# Shaping a minibinder for microsporidian LSm1

A protein surface with an exposed strand edge poses a double problem. A partner must satisfy the backbone's hydrogen-bonding groups while covering the nonpolar side chains alongside, all without stranding nearby charges. Here that surface belongs to the U6 snRNA-associated Sm-like protein LSm1 from Microsporidia, and the partner is a 63-residue minibinder.

Target sequence: MNSTLSGTKDYEIFLDNHVVIYLHDGRYMYGVLRSFDQFNNITLEQTVCRIFVGDEYAERRLGLYIIRGENIILIGVSRIKLRDLVKRDYEYVENKLTEVCQNRKI

Starting binder: MDEEALEEIEELIEKLKELAKQNKKKPVKLEININGETIYIFIQELTLRAVEALRKILKLMIN

The predicted pose of the binder on its target:
């Protein structure tokens, strides 16, 4: 049965679609939405974390990934176009971002 | 035209920034038409930070 407190029926339009998720920690997560619950906890497949600096980007594949609803700022259908951006190694882009006072992270 | 789409995006962003400044941290549901496709965005809490993230996301869709 569906939840009687439907805080997330709006997420139904995202099911089985490519989505972008912006998190409270500042990261952008891309993947295919496979499930959600009444607390907005979601499951993504083929999940990729992308970071961007200028016209360069990097990505890290995470596979099956679960995001707690409390960490979600924004969810949207993703139609991302990367063709004009230059893909770099994750460490390369991460180092450039670190120069702007970002703490060391994996 | 990409230039027209960019202008419409910037107008939307400016309107959302004004709404965020009114201290109404409400969820927002957006339906944006880009090149005949409807793009759905759901913001859990409308803040200036969320609006800036939206700007970045939308620019990657028209690039």

All structures and outcomes here are model predictions, and experiments might show otherwise.

The binder's second strand pairs with the target backbone at Ile75 and Val77, and the following loop continues the pairing at Ile73. Its second helix covers target Val20, Tyr22, Tyr28 and Leu74. Each round mutates the current lead, initially the starting binder. Mutated positions belong to the binder, and their contact partners to the target.

## Round 1: F42K/R49A/M61I

If F42K/R49A/M61I is tested, it should come out behind the current lead. On the strand, Lys42 gains a salt bridge to target Asp10 but loses the phenyl ring's contact with Tyr11. In the helix, Ala49 cannot make arginine's hydrogen bonds to Tyr22 and the His24 backbone, and Ile61 trades Ser78 and Arg79 for Ile80. The new ion pair apparently cannot repay these losses.

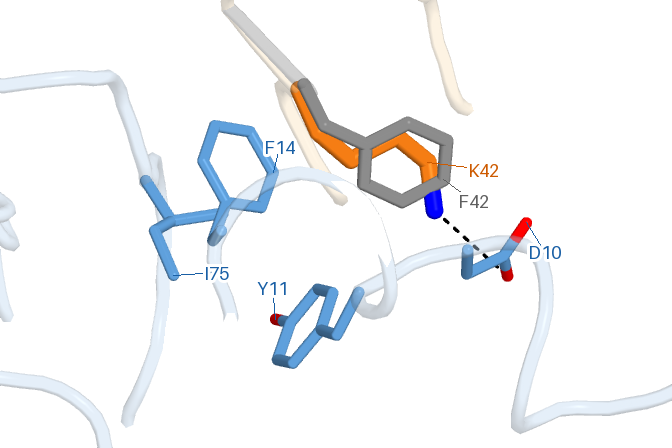
F42K beside target Asp10, Tyr11, Phe14 and Ile75, with the old side chain gray, the new one orange and target residues blue. Dashes in these pictures mark polar contacts in a single prediction; the discussion ignores those that don't recur across predictions.

## Round 2: Q44F/I57Y/L60M

In silico, Q44F/I57Y/L60M should sharply lower affinity. Phe44 touches more of the target but gives up glutamine's hydrogen bond to Tyr11. Tyr57 reaches the Val77 backbone while leaving Tyr28 and Leu74, which isoleucine covers; Met60 keeps leucine's partners. The large rings may simply fit poorly.

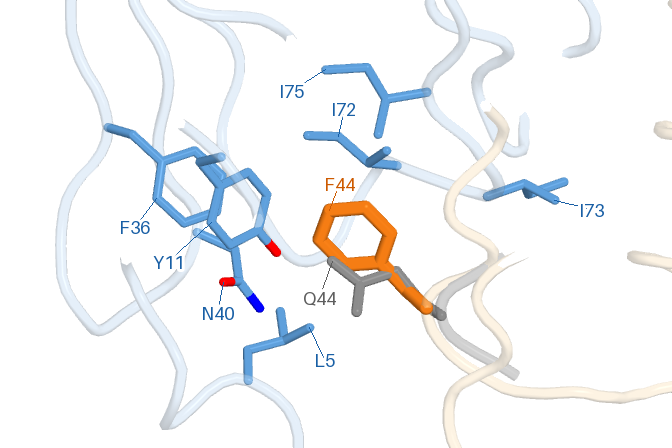
Q44F with target Tyr11, Asn40, Ile72 and Ile73.

## Round 3: E8A/K56L/L60N

In the E8A/K56L/L60N variant, predicted binding is stronger than in the current lead. Lys56 only grazes target Tyr28, whereas Leu56 rests against both Tyr28 and Phe52, a plausible gain from matching a nonpolar side chain to aromatic rings. Asn60 releases Phe52 but keeps the backbone hydrogen bond to Lys81. Position 8 makes no lasting contact either way. All three mutations are carried forward.

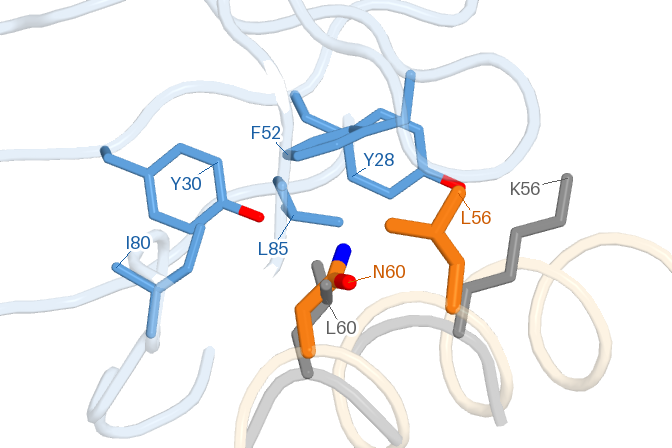
L60N and K56L near target Tyr28, Phe52 and Ile80.

## Round 4: E37R/R49I/I62K

The predicted affinity conferred by E37R/R49I/I62K trails far behind that of the current lead. Arg37 replaces a salt bridge to target Arg79 with a likely repulsion, and Ile49 forfeits the hydrogen bonds to Tyr22 and His24. A new backbone bond from Lys62 to Arg79 does not appear to compensate.

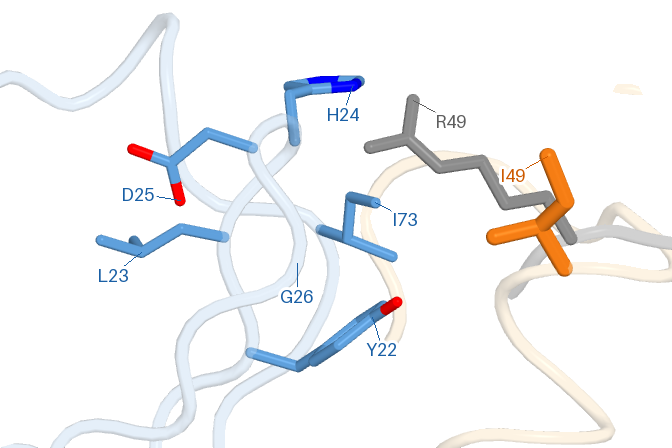
R49I beside target Tyr22, His24 and Ile73.

## Round 5: A50I/L54F/N60F

The expected effect of A50I/L54F/N60F on affinity is strongly detrimental. The model cannot place this variant reliably, so its contacts are unknown. All three mutations enlarge helix residues facing the target, at positions 50 and 54 near Leu74, so crowding is a possible cause.

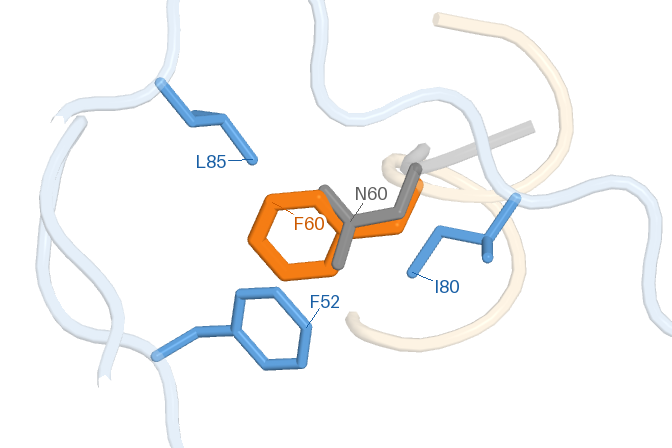
N60F with target Phe52, Ile80 and Leu85.

## Round 6: E37K/A53P/N60E

If tested, E37K/A53P/N60E should fall far behind the current lead. Lys37 abandons target Arg79, and Glu60 exchanges the Lys81 backbone bond for a hydrogen bond to Tyr30. Pro53 still meets Tyr22 and Tyr28, but proline lacks an amide hydrogen and may distort the helix. Binder Ile41 also loses Leu74 and Gly76.

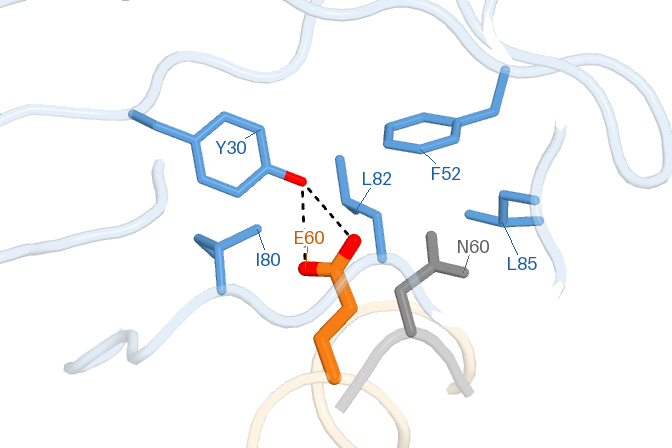
N60E near target Tyr30, Phe52 and Ile80.

## Round 7: E37Q/A53P/M61Q

In silico, E37Q/A53P/M61Q should lower affinity. Neutral Gln37 cannot form the salt bridge to target Arg79, although Gln61 adds hydrogen bonds to the Val77 and Arg79 backbone. With Pro53 present, binder Ile41 again loses Leu74 and Gly76, hinting that the strand sits differently.

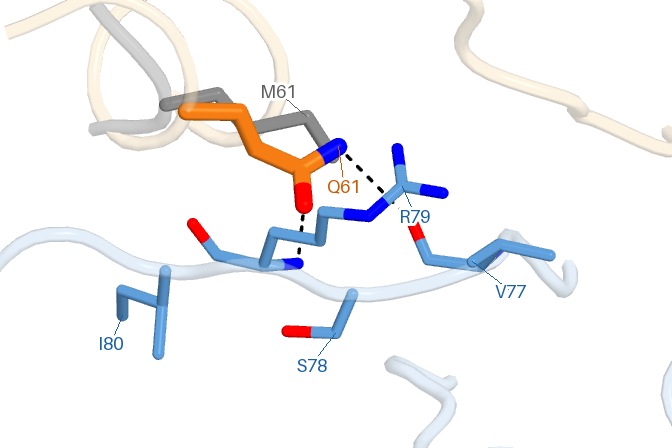
M61Q alongside target Val77, Ser78 and Arg79.

## Round 8: E37Y/I39T/N60L

In the E37Y/I39T/N60L variant, modelled binding is about as strong as in the current lead, which stays. Tyr37 loses target Arg79, but Thr39 turns a nonpolar contact with Val77 into a hydrogen bond to its backbone, and Leu60 nestles among Phe52, Ile80 and Leu85. Gains and losses may cancel, so the salt bridge seems replaceable.

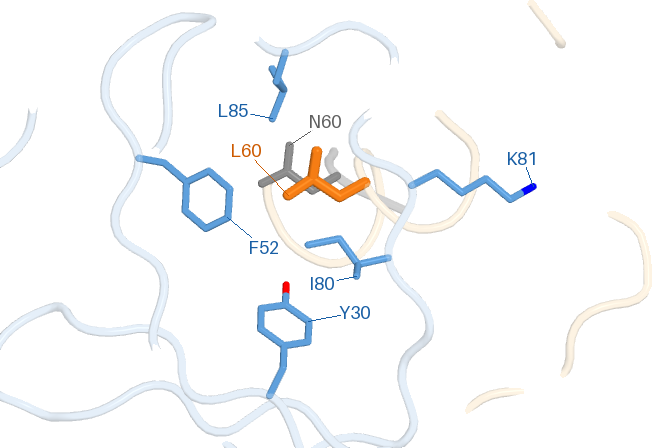
N60L among target Phe52, Ile80 and Leu85.

## Round 9: I41V/R49H/N60Q

The computed affinity of I41V/R49H/N60Q falls well short of the current lead's. Val41, one carbon smaller than isoleucine, keeps target Leu74 but no longer reaches Gly76. His49 retains the Tyr22 hydrogen bond and loses His24. Gln60 bonds to Tyr30 instead of the Lys81 backbone, echoing Glu60.

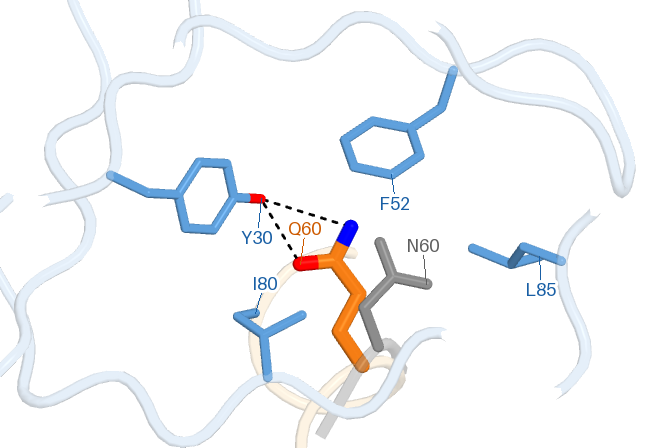
N60Q beside target Tyr30, Phe52 and Ile80.

## Round 10: Y40P/E45K/R49E

The expected effect of Y40P/E45K/R49E on affinity is beneficial. Pro40 keeps tyrosine's contacts with target Ile13 and Phe14 and adds Val77. The backbone bond to Val77 survives, presumably through proline's carbonyl, and the ring may stiffen the strand. Glu49 loses His24 but hydrogen-bonds to Tyr22 and lies against it, while position 45 still only brushes Ile73. This variant becomes the current lead.

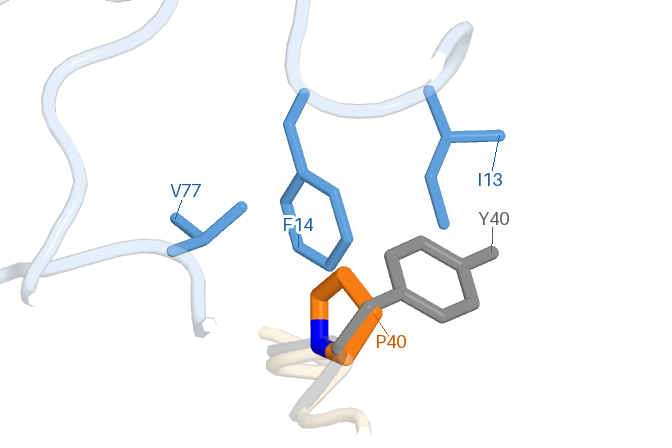
Y40P against target Ile13, Phe14 and Val77.

## Round 11: K29P/F42Y/M61Q

If K29P/F42Y/M61Q is tested, it should finish behind the current lead. Pro29 removes the salt bridge between the binder's first strand and target Asp10. Tyr42 hydrogen-bonds to Asp10 and shifts from Ile13 to Tyr11, and Gln61 again bonds to the Val77 backbone. These additions may not offset the lost ion pair or the cost of shielding polar groups from water.

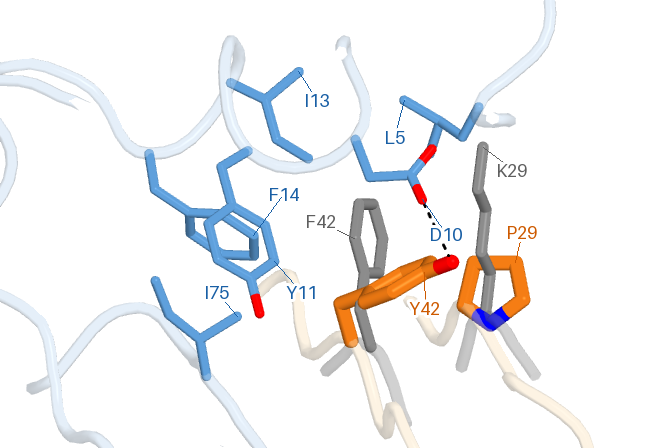
F42Y and K29P around target Asp10, Tyr11 and Phe14.

## Round 12: I32V/Q44K/I62V

In silico, I32V/Q44K/I62V should raise affinity. In the loop, Lys44 swaps glutamine's hydrogen bond to target Tyr11 for one to the Gly69 backbone, keeping Ile72 and the Ile73 pairing. A flexible chain ending in an amine suits an exposed carbonyl. Val32 stays clear of the target and Val62 merely skims it, while binder Asn63 gains a hydrogen bond to Lys81. The three mutations are kept, though their shares cannot be separated.

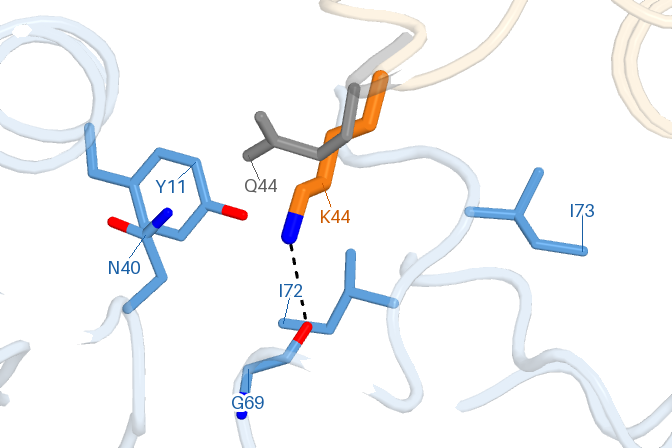
Q44K near target Tyr11, Gly69 and Ile72.

## Round 13: K44F/A53F/N63Q

In the K44F/A53F/N63Q variant, predicted binding is much weaker than in the current lead. No trustworthy complex emerges to explain why. Phe44 cannot donate lysine's hydrogen bond to target Gly69, Phe53 may crowd Tyr22 and Tyr28, and Gln63 lengthens a side chain that bonds to Lys81.

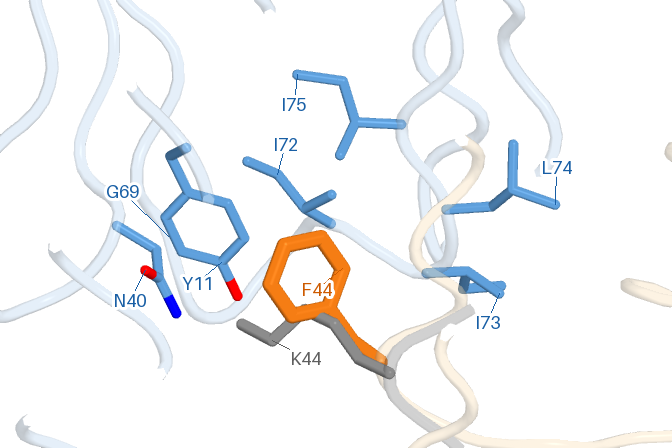
K44F with target Gly69, Ile72 and Ile73.

## Round 14: E37L/I41H/K44N

The modelled affinity conferred by E37L/I41H/K44N lies far below the current lead's. Leu37 drops the salt bridge to target Arg79. His41 keeps Gly76 but loses Leu74, putting a polar ring at a nonpolar site. The shorter Asn44 bonds to the backbone of Ile72 rather than Gly69.

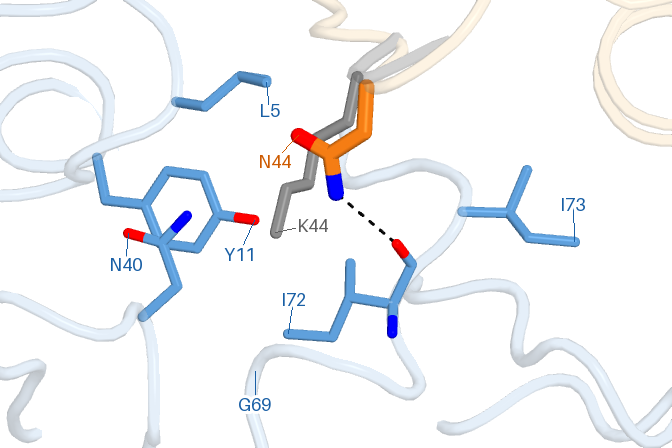
K44N beside target Gly69, Ile72 and Ile73.

## Round 15: F42L/N60Q/N63Y

The predicted effect of F42L/N60Q/N63Y on affinity is detrimental. Leu42 keeps target Tyr11, Phe14 and Ile75 but loses Asp10, and Tyr63 surrenders asparagine's hydrogen bonds to Lys81 and Arg83. Gln60 adds Phe52 and Ile80 and this time keeps the Lys81 backbone bond, apparently without making up the difference.

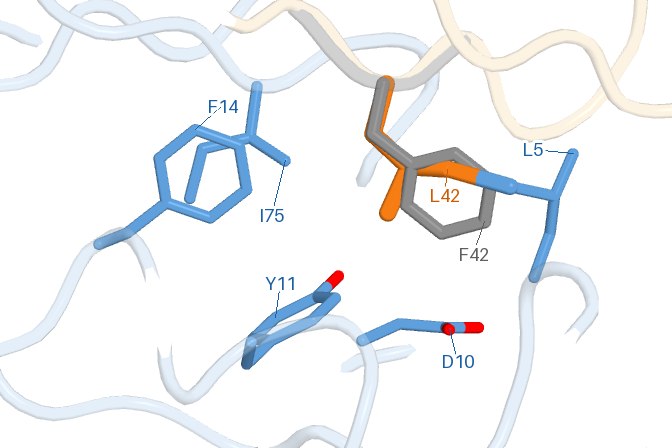
F42L among target Asp10, Tyr11, Phe14 and Ile75.

## Round 16: K45M/E49V/N63W

If tested, K45M/E49V/N63W should land far behind the current lead. Val49 touches target Tyr22 but cannot hydrogen-bond to it, and Trp63 leans on Asp84 in place of bonding to Lys81 and Arg83. Met45 is as peripheral as lysine, so the lost polar contacts are the likelier cause.

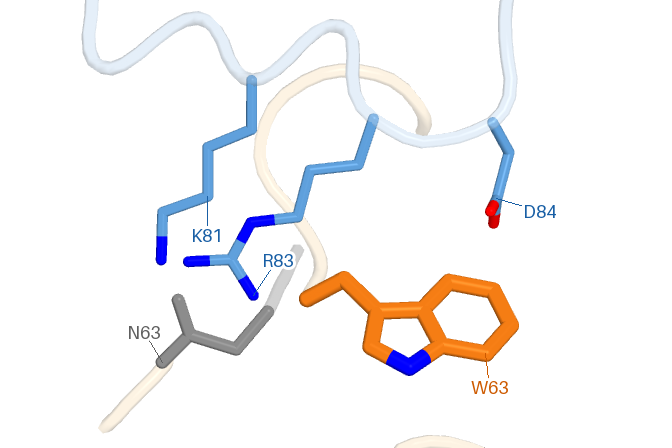
N63W near target Lys81, Arg83 and Asp84.

## What the target wants

The best design is the round 12 variant, predicted with a confident interface and far stronger binding than the start. It carries E8A/I32V/Y40P/Q44K/E45K/R49E/K56L/L60N/I62V.

Final binder: MDEEALEAIEELIEKLKELAKQNKKKPVKLEVNINGETIPIFIKKLTLEAVEALRLILKNMVN

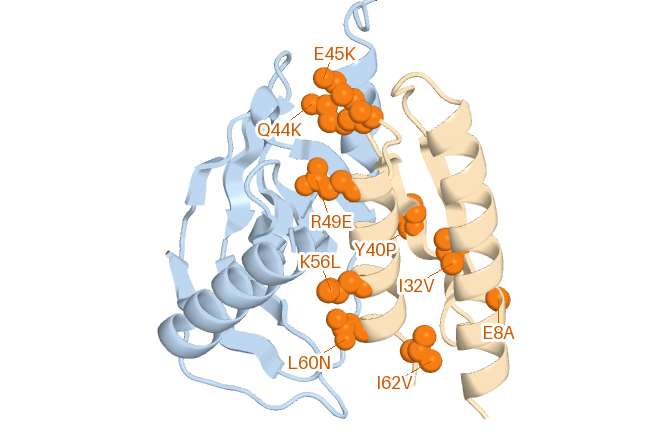
The final complex, with the target pale blue, the binder pale orange and side chains that differ from the start as orange spheres.

Because mutations come in groups, preferences at single positions are inferences. The predictions favor backbone pairing from binder positions 40, 42 and 44 to target Val77, Ile75 and Ile73, supported by nonpolar side chains: Pro40 and Phe42 against Phe14, and Ile41 and Ile43 over Leu74. On the helix they favor a small Ala53 against Tyr22 and Tyr28, with aliphatic Leu54, Leu56 and Ile57 covering Leu74, Phe52, Tyr28 and Val20, and Met61 beside Ser78 and Arg79.

Around this core they favor matched polar groups: binder Lys29 for target Asp10, Glu37 for Arg79, Lys44 for the Gly69 backbone, Glu49 for Tyr22 and Asn63 for Lys81. Position 60 appears to accept asparagine or leucine, each keeping the Lys81 backbone bond.

The predictions disfavor variants with a positive charge at 37, a nonpolar residue at 49, proline at 53, replacements for Ile41 or Phe42, or aromatic rings at 44, 53, 54, 57, 60 or 63. Extra bulk or a new hydrogen bond seldom seems to pay when it comes at the cost of an established contact.